Target, a ribbon-helix-helix protein CopG domain-containing protein from Lachnospiraceae: MKATSFRINRTLKEMEEEIIKRNDVTKASIHRKAIRNFYEDSDHKIMDKFLIKEKKSPNYVERKEKESVYLSEEMEKMLQEIAGENNCNISTVFFYALTIYVTREYSHL
Starting binder, a nanobody numbered straight along its chain: QVQLVESGGGLVQAGGSLRLSCAASGFTFSSNVMAWYRQAPGKEREWVAAINSSGSHAKYADSVKGRFTISRDNAKNTVYLQMNSLKPEDTAVYYCYVLLYGEYWGQGTQVTVSA

Structure prediction before any mutation:
């Protein structure tokens, strides 16, 4: 296990916090499921908006909030593989994977 | 197609009030957090307020606490920003926002607060 932090969206953080509270789950379990689900789902394609690096672009997806993450060696390798496939860093992969998982879970509250 | 359309911006004197509206379509509005952001000229967009899906909990940036109120009407698929005690530093383009499987922004509505 390795402690690190990634940047995520403020709205995503609010959704995540409500899921934790209402479903009585941990942040760590959300991260693990988000990464594993995205890795095990086919294609590993990240939407172009999330790959934009220019912060002034109107299509740049904002990620200013720090999210503390405990990464297992397995989780880190999953993120690295997807990052290589998309020519991006692991922080972008994490943010995208978490976005997909959390927005879906939130819609079912 | 996700669409967010803001309205209610304008010119107002300091100390005045405005109410912004955002009409939403193309997604399940009542199942999502809605937010307002703003962008002053030459600055990055900044978060202003967010409201949970039911409308029971709202959060605010420190710079607007006590002056702005976010609310929603899930029957009308509309989110609001009531802005009171406006200051010149509130001058910005205000954007409605939702995070789904991607980030979605409205076109923005200009708010200008004169001294």
């Amino acid at each position: 296990m390795k402690a690190t932090s990634f940047r995520i969206n403020r709205t995503l953080k609010e959704m995540e916090e409500e899921i934790i509270k209402r479903n009585d789950v941990t942040k760590a379990s959300i991260h693990r499921k988000a990464i594993r689900n995205f890795y095990e789902d086919s294609d590993h394609k990240i939407m172009d908006k999330f790959l934009i690096k220019e912060k002034k672009s109107p299509n740049y997806v904002e990620r200013k909030e720090k999210e503390s993450v405990y990464l297992s060696e397995e989780m880190e390798k999953m993120l690295q593989e997807i990052a290589g496939e998309n020519n991006c860093n692991i922080s972008t992969v994490f943010f995208y994977a978490l976005t997909i998982y959390v927005t879906r879970e939130y819609s079912h509250l | 197609q996700v669409q967010l359309v803001e309205s209610g911006g304008g010119l107002v004197q300091a100390g005045g009030s405005l109410r912004l509206s955002c009409a939403a379509s193309g997604f399940t509005f009542s199942s999502n957090v809605m937010a307002w952001y703003r962008q002053a000229p030459g600055k990055e967009r900044e978060w202003v307020a967010a409201i949970n899906s039911s409308g029971s909990h709202a959060k605010y940036a420190d710079s607007v606490k006590g002056r702005f109120t976010i609310s929603r009407d899930n029957a009308k698929n509309t989110v609001y920003l009531q802005m009171n005690s406006l200051k010149p530093e509130d001058t910005a383009v205000y954007y409605c926002y939702v995070l789904l499987y991607g980030e979605y922004w409205g076109q923005g509505t200009q708010v200008t607060v004169s001294a």
The structures and the outcomes below are all computed: each effect is read from a structure prediction model's view of the interface, and no experiment has confirmed any of them.

Evaluate how A to Y at position 35, S to L at position 53 and K to P at position 59 together affect this binder, compared with the starting design.

Prediction: The trio probably underperforms the reference, so the starting design stays the best so far. K59, in the second binding loop (CDR2), forms salt bridges with the target's E14 and E17. S53, in the same loop, bonds to the target's Y106 through its backbone and rests against it. A35, in CDR1, makes only slight contact with T11. With all three changed, the model finds no dependable placement. One likely factor is that proline has no charge to offer the two glutamates, but the round cannot separate the three.

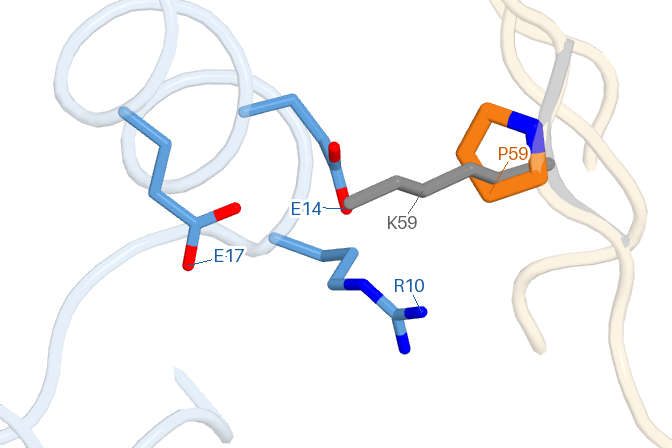
Close-up of K to P at position 59, laid onto the earlier design's pose, with the old side chain gray, the new one orange and the target's R10, E14 and E17 blue. Here and below, any dashes link polar atoms that lie close in one sampled model; the text counts only contacts that most of the models share.

Would the binder bind better or worse after N to Y at position 32 and L to T at position 100?

Prediction: Better, and both substitutions are carried forward. Position 32 is in CDR1, where N32 grazes the target's M15 and Y106; Y32 lightly touches T103 and S107 as well. Position 100 is in CDR3, and its backbone hydrogen bond to T103 survives the change of side chain. Elsewhere, the binder's Y37 picks up a hydrogen bond to T11. These shifts are too small to explain the gain with confidence, or to say which substitution matters.

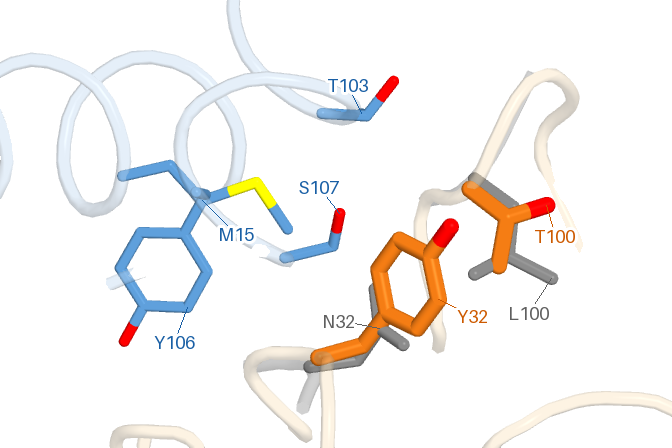
Close-up of N to Y at position 32 and L to T at position 100, with the target's M15, T103, Y106 and S107.

In what direction, if any, would L to F at position 99 move binding to the target?

Prediction: Upward, and by a large margin; F99 joins the best design so far. This substitution is alone, so the effect is its own. In CDR3, L99 rests against the target's L12 and T99. F99 reaches N9, T11, L12, M15, F95 and T99. The likely reason is that a larger, aromatic side chain covers more of this mostly greasy patch. Neighbors shift too: Y101 now meets T103 and Y104 bonds to K49, while Y37 loses its bond to T11.

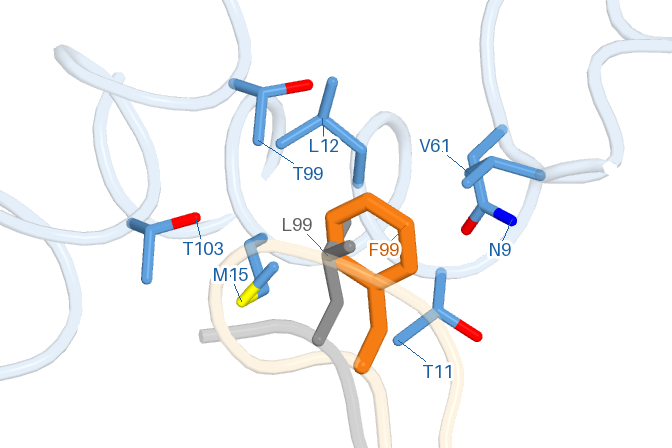
Close-up of L to F at position 99, with the target's N9, T11, L12, M15, V61, T99 and T103.

Would you kindly say whether the variant with K to R at position 59 and G to T at position 102 is a gain or a loss for binding?

Prediction: Seemingly a loss, and a large one; neither substitution is kept. K59 holds a salt bridge to the target's E17, and G102, in CDR3, only brushes K49 and F50. After the change, the model has no trustworthy arrangement to show. Arginine is positively charged like lysine, so charge alone doesn't account for the drop, and the contacts don't reveal which substitution is responsible.

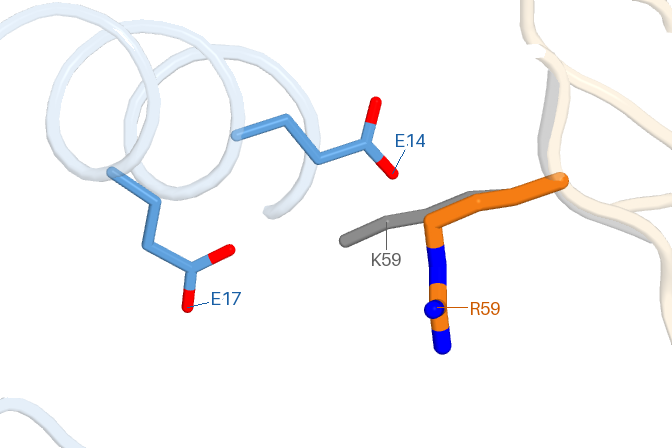
Close-up of K to R at position 59, laid onto the earlier design's pose, with the target's E14 and E17.

Do S to I at position 31 and F to L at position 99 undermine what the best design so far already does well against the target?

Prediction: Yes, they undermine it badly, and the best design is unchanged. S31, in CDR1, lies against the target's S107, while F99 covers the patch from N9 to T99. Neither replacement has a reliable predicted position. L99 is the side chain that F99 replaced earlier with a large predicted gain, so its return is a likely cause: leucine is smaller and has no ring.

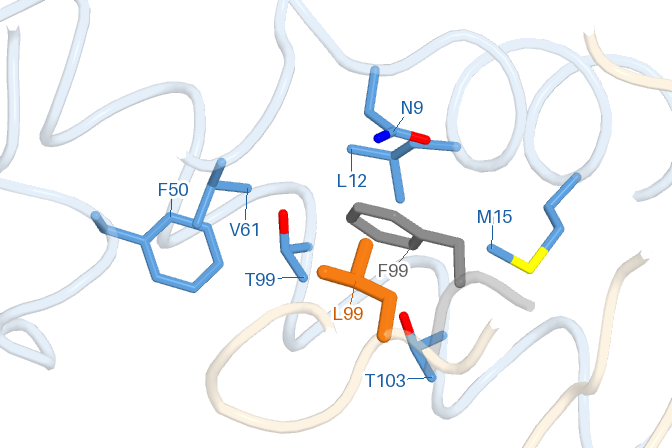
Close-up of F to L at position 99, with the target's N9, L12, M15, F50, V61, T99 and T103.

Is the set of S to I at position 31, F to L at position 99 and Y to L at position 101 likely to strengthen binding?

Prediction: No, it probably weakens it greatly, and none of the three is kept. Y101, in CDR3, rests against the target's I100 and T103, next to the area F99 covers. This set removes both aromatic rings, which probably leaves the greasy surface less well covered. The first two substitutions already look harmful as a pair, so the round says little about Y101 itself, and the model offers no firm pose to examine.

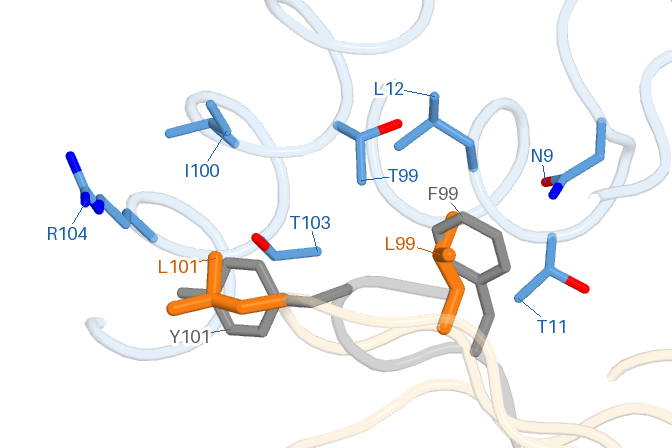
Close-up of F to L at position 99 and Y to L at position 101, with the target's N9, T11, L12, T99, I100, T103 and R104.

Evaluate how Y to H at position 32 and F to L at position 99 affect this binder, compared with the best design so far.

Prediction: The pair probably underperforms the reference by a wide margin, and both are dropped. Y32 has only light contact with the target's T103, Y106 and S107, whereas F99 has broad contact. The smaller leucine is therefore the likelier source of the loss, though histidine's part can't be ruled out. No settled pose shows where either new side chain would go.

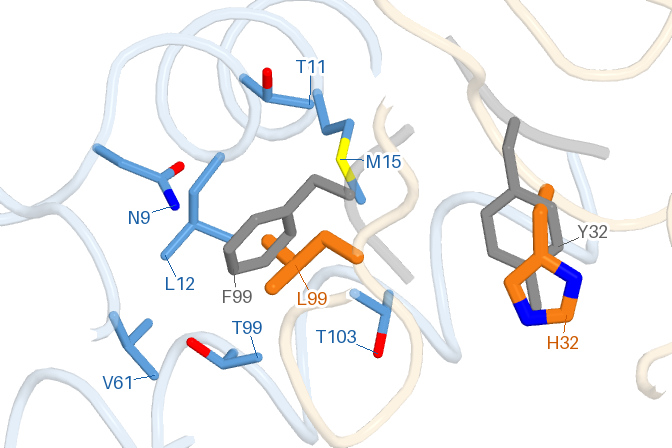
Close-up of F to L at position 99 and Y to H at position 32, with the target's N9, T11, L12, M15, V61, T99 and T103.

Would the binder bind better or worse after S to G at position 31, Y to D at position 97 and Y to I at position 104?

Prediction: Much worse, apparently, so the best design so far stands. S31 lies against the target's S107, and two CDR3 tyrosines make hydrogen bonds, Y97 to N9 and Y104 to K49. The model cannot place the new version with confidence. Aspartate puts a short, charged side chain where a neutral aromatic one had been, which may hurt, but the three substitutions were not tested apart.

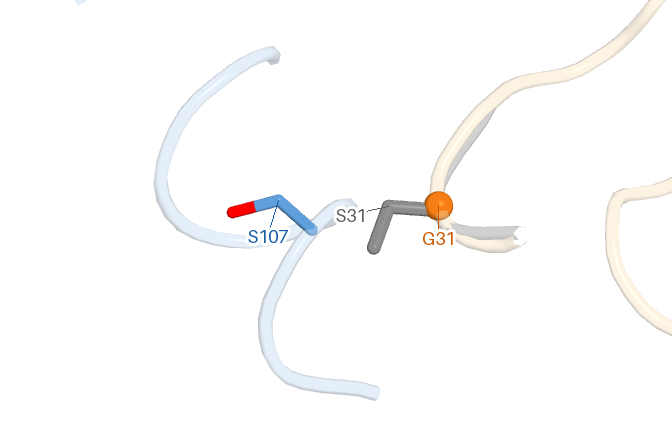
Close-up of S to G at position 31, laid onto the earlier design's pose, with the target's S107.

In what direction, if any, would N at positions 31, 97 and 99, replacing S, Y and F, move binding to the target?

Prediction: Downward, steeply, and nothing is carried forward. Y97 gives up its ring at the site of its hydrogen bond to the target's N9, and F99 gives up its ring over T11, L12, M15 and F95. Asparagine is small and polar, probably a poor match for that greasy patch. S31 changes from one polar residue to another, and the resulting complex has no clear predicted pose.

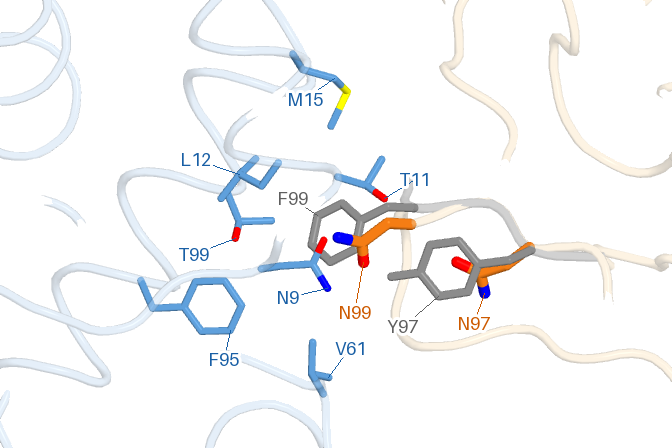
Close-up of F to N at position 99 and Y to N at position 97, laid onto the earlier design's pose, with the target's N9, T11, L12, M15, V61, F95 and T99.

Would you kindly say whether the variant with F to A at position 99, Y to Q at position 101 and E to D at position 103 is a gain or a loss for binding?

Prediction: Seemingly a heavy loss, and the best design so far is kept. E103, in CDR3, lies against the target's V61 and E62, and its side chain bonds to the backbone of E62. Aspartate keeps the charge but is shorter. Alanine is far smaller than phenylalanine and probably leaves the patch around L12 and F95 poorly filled. With no dependable pose, the share of each substitution stays unknown.

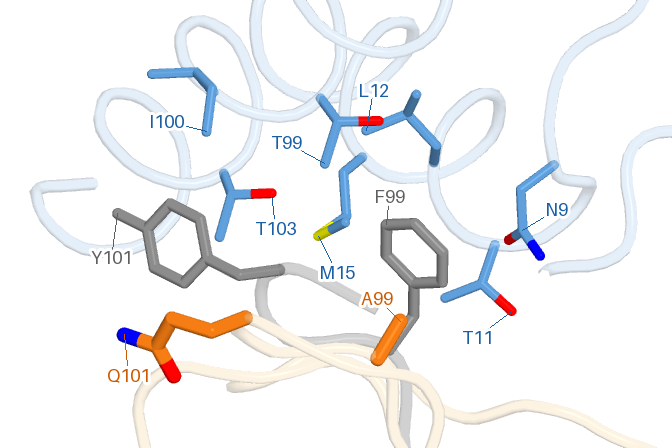
Close-up of Y to Q at position 101 and F to A at position 99, laid onto the earlier design's pose, with the target's N9, T11, L12, M15, T99, I100 and T103.

Do S to I at position 31, Y to N at position 32 and G to T at position 102 undermine what the best design so far already does well against the target?

Prediction: No, they build on it, and all three are carried forward. T102 now lies against the target's M47 and F50, where G102 had only brushed K49 and F50. Glycine has no side chain, so threonine probably adds useful surface here. I31 keeps the contact with S107, and N32 touches only Y106. S53 gains a side-chain hydrogen bond to Y106, and E103 a backbone one to K49, while Y104 loses its bond to K49. The gain belongs to the trio, not to any one member.

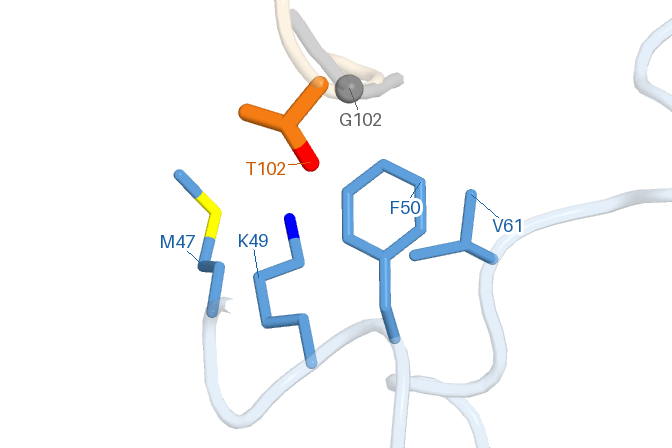
Close-up of G to T at position 102, with the target's M47, K49, F50 and V61.

Is the set of N to R at position 52, S to T at position 53 and F to L at position 99 likely to strengthen binding?

Prediction: No, it probably weakens it severely, and the set is discarded. N52, in CDR2, lightly touches the target's E18 and Y106, while S53 bonds to Y106 through both backbone and side chain. F99 now covers N9, T11, L12, F50, F95 and T99. Trading that broad aromatic contact for leucine is the likeliest cause, given the earlier single change in the other direction. The model can't settle the new pose, so the CDR2 substitutions remain unjudged.

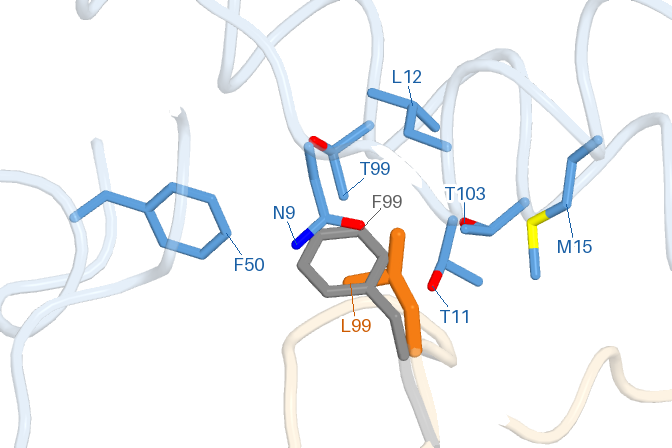
Close-up of F to L at position 99, with the target's N9, T11, L12, M15, F50, T99 and T103.

Evaluate how I to T at position 31, T to D at position 100 and Y to I at position 101 affect this binder, compared with the best design so far.

Prediction: The trio probably underperforms the reference by a wide margin and is not kept. Here the interface can still be read. T31 has just a faint contact with the target's S107, and D100 lies against T103. I101 keeps I100, loses T103 and reaches M47, F50 and Y96, while T102 loses its own contacts with M47 and F50. New contacts thus partly replace old ones, and the list alone doesn't explain so large a drop.

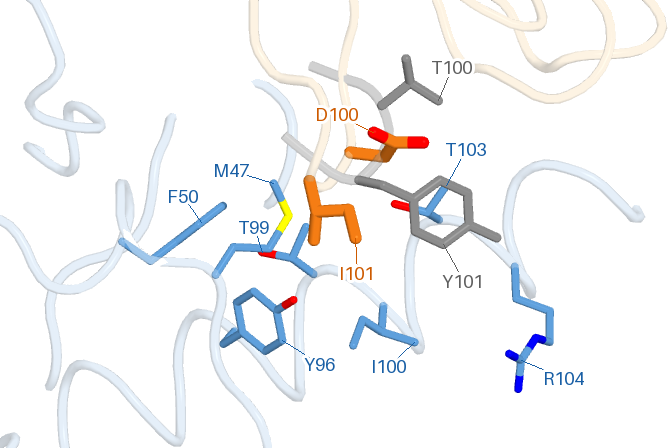
Close-up of Y to I at position 101 and T to D at position 100, with the target's M47, F50, Y96, T99, I100, T103 and R104.

Would the binder bind better or worse after Y to E at position 97 and Y to P at position 101?

Prediction: Far worse, apparently, and both are rejected. Y97 hydrogen-bonds to the target's N9, and Y101 rests against I100 and T103. The pair removes two aromatic rings from CDR3, a plausible reason for the loss. F99 is untouched here, so the drop can't be blamed on a change there. Which tyrosine matters more is unclear, as no firm pose emerges.

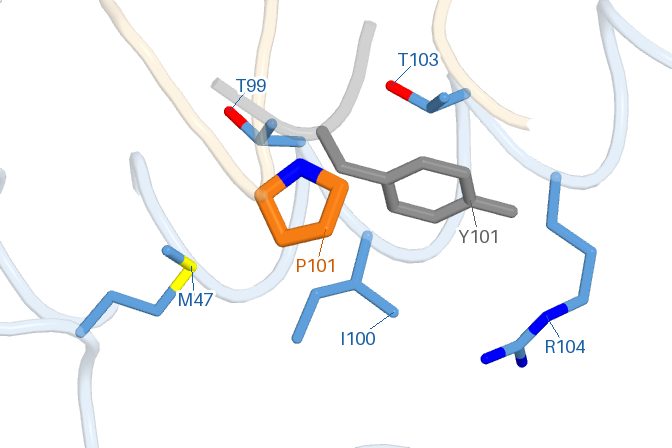
Close-up of Y to P at position 101, with the target's M47, T99, I100, T103 and R104.

In what direction, if any, would I to H at position 31 move binding to the target?

Prediction: No direction; it stays put, and I31 is retained. This single substitution gives a clean reading. Both isoleucine and histidine lie against the target's S107, and no other contact changes. One greasy and one polar side chain perform about equally, which suggests that this spot asks for little specific chemistry.

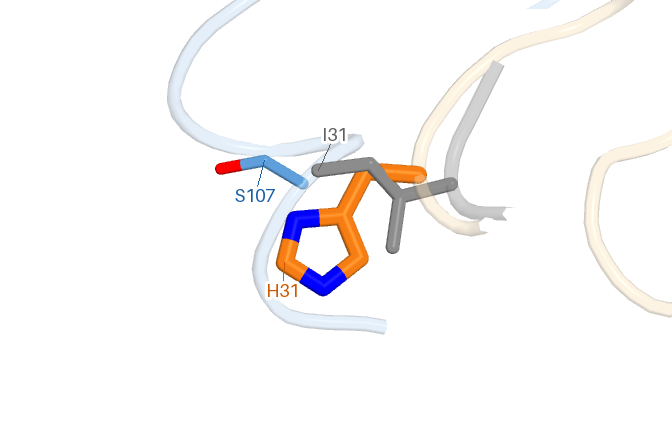
Close-up of I to H at position 31, with the target's S107.

Would you kindly say whether the variant with K to L at position 59, F to G at position 99 and Y to K at position 101 is a gain or a loss for binding?

Prediction: Seemingly a very large loss, and the best design so far remains. The binder is predicted to sit differently on the target. L59 touches E14, M15 and Y106 but cannot keep lysine's salt bridge to E17. K101 forms a salt bridge with D41 and still meets I100. G99 has no lasting contact; with no side chain, it probably cannot stand in for phenylalanine. The new salt bridge does not make up for the combined changes.

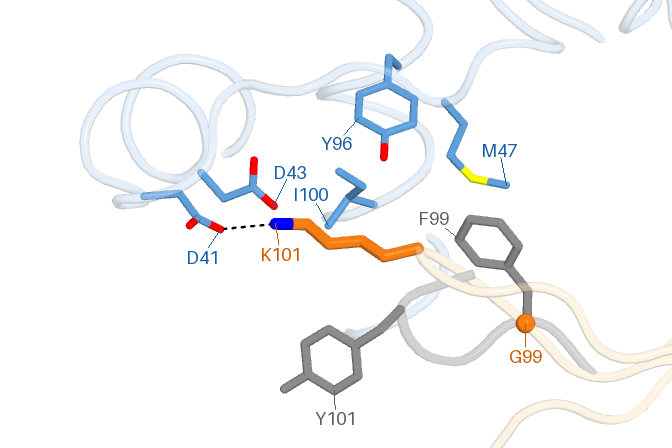
Close-up of F to G at position 99 and Y to K at position 101, with the old binder laid onto the new pose and the target's D41, D43, M47, Y96 and I100.

Do I to F at position 31, Y to P at position 97 and Y to N at position 101 undermine what the best design so far already does well against the target?

Prediction: Yes, they undermine it severely, and none is adopted. Proline's side chain cannot make the hydrogen bond that Y97 makes to the target's N9, and asparagine is a small, polar stand-in for the ring of Y101 against I100 and T103. Either could contribute to the loss. F31 is harder to judge, and the model gives no reliable placement for any of the three.

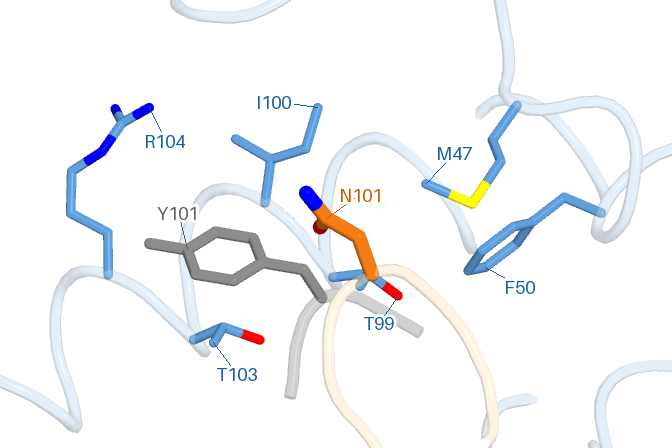
Close-up of Y to N at position 101, laid onto the earlier design's pose, with the target's M47, F50, T99, I100, T103 and R104.

Which design is the overall best?

Prediction: It is the one carrying I31, F99, T100 and T102, with N32 back as it was at the start. It is predicted to be far better than the starting design.

Final binder: QVQLVESGGGLVQAGGSLRLSCAASGFTFSINVMAWYRQAPGKEREWVAAINSSGSHAKYADSVKGRFTISRDNAKNTVYLQMNSLKPEDTAVYYCYVFTYTEYWGQGTQVTVSA

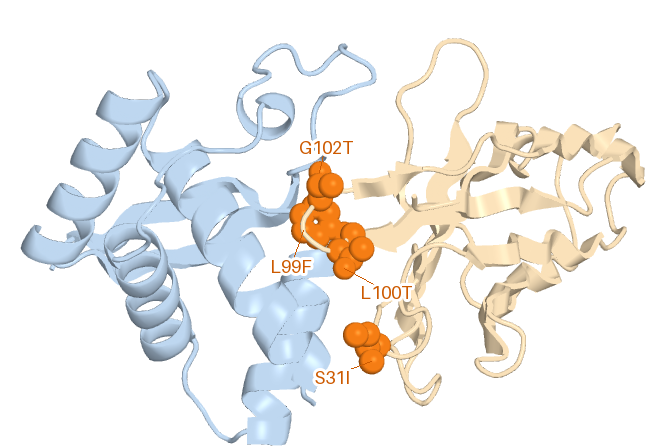
The whole final complex, with the target pale blue, the binder pale orange and the side chains that differ from the start shown as orange spheres.

What, then, does this target want from a binder?

Prediction: Above all, the predictions favor a large aromatic side chain at position 99, set against the target's N9, T11, L12, F95 and T99. L to F is the clearest single gain, and every round that replaced F99 with L, N, A or G fared far worse, though always alongside other changes. Tyrosine looks best kept at 97, near N9, and at 101, against I100 and T103; every set that altered either one lost heavily, but neither was tested alone.

At position 59, lysine suits the acidic E14 and E17. P, R and L all appeared in losing sets, so even a like-charged swap is doubtful. Threonine at 102 offers contact with M47 and F50, but it appeared in one losing pair as well as the winning trio. S53 and E103 are sensible to keep for their bonds to Y106 and E62, though again the evidence comes from mixed sets.

Position 31 is more forgiving, since I and H are predicted to be equal there, and position 32 has only light contact with either N or Y. T100 came in with a gain, and its backbone bond to T103 did not depend on the original leucine. What the predictions advise against is shrinking F99, or stripping the rings from 97 and 101 in the hope that a new contact elsewhere will compensate.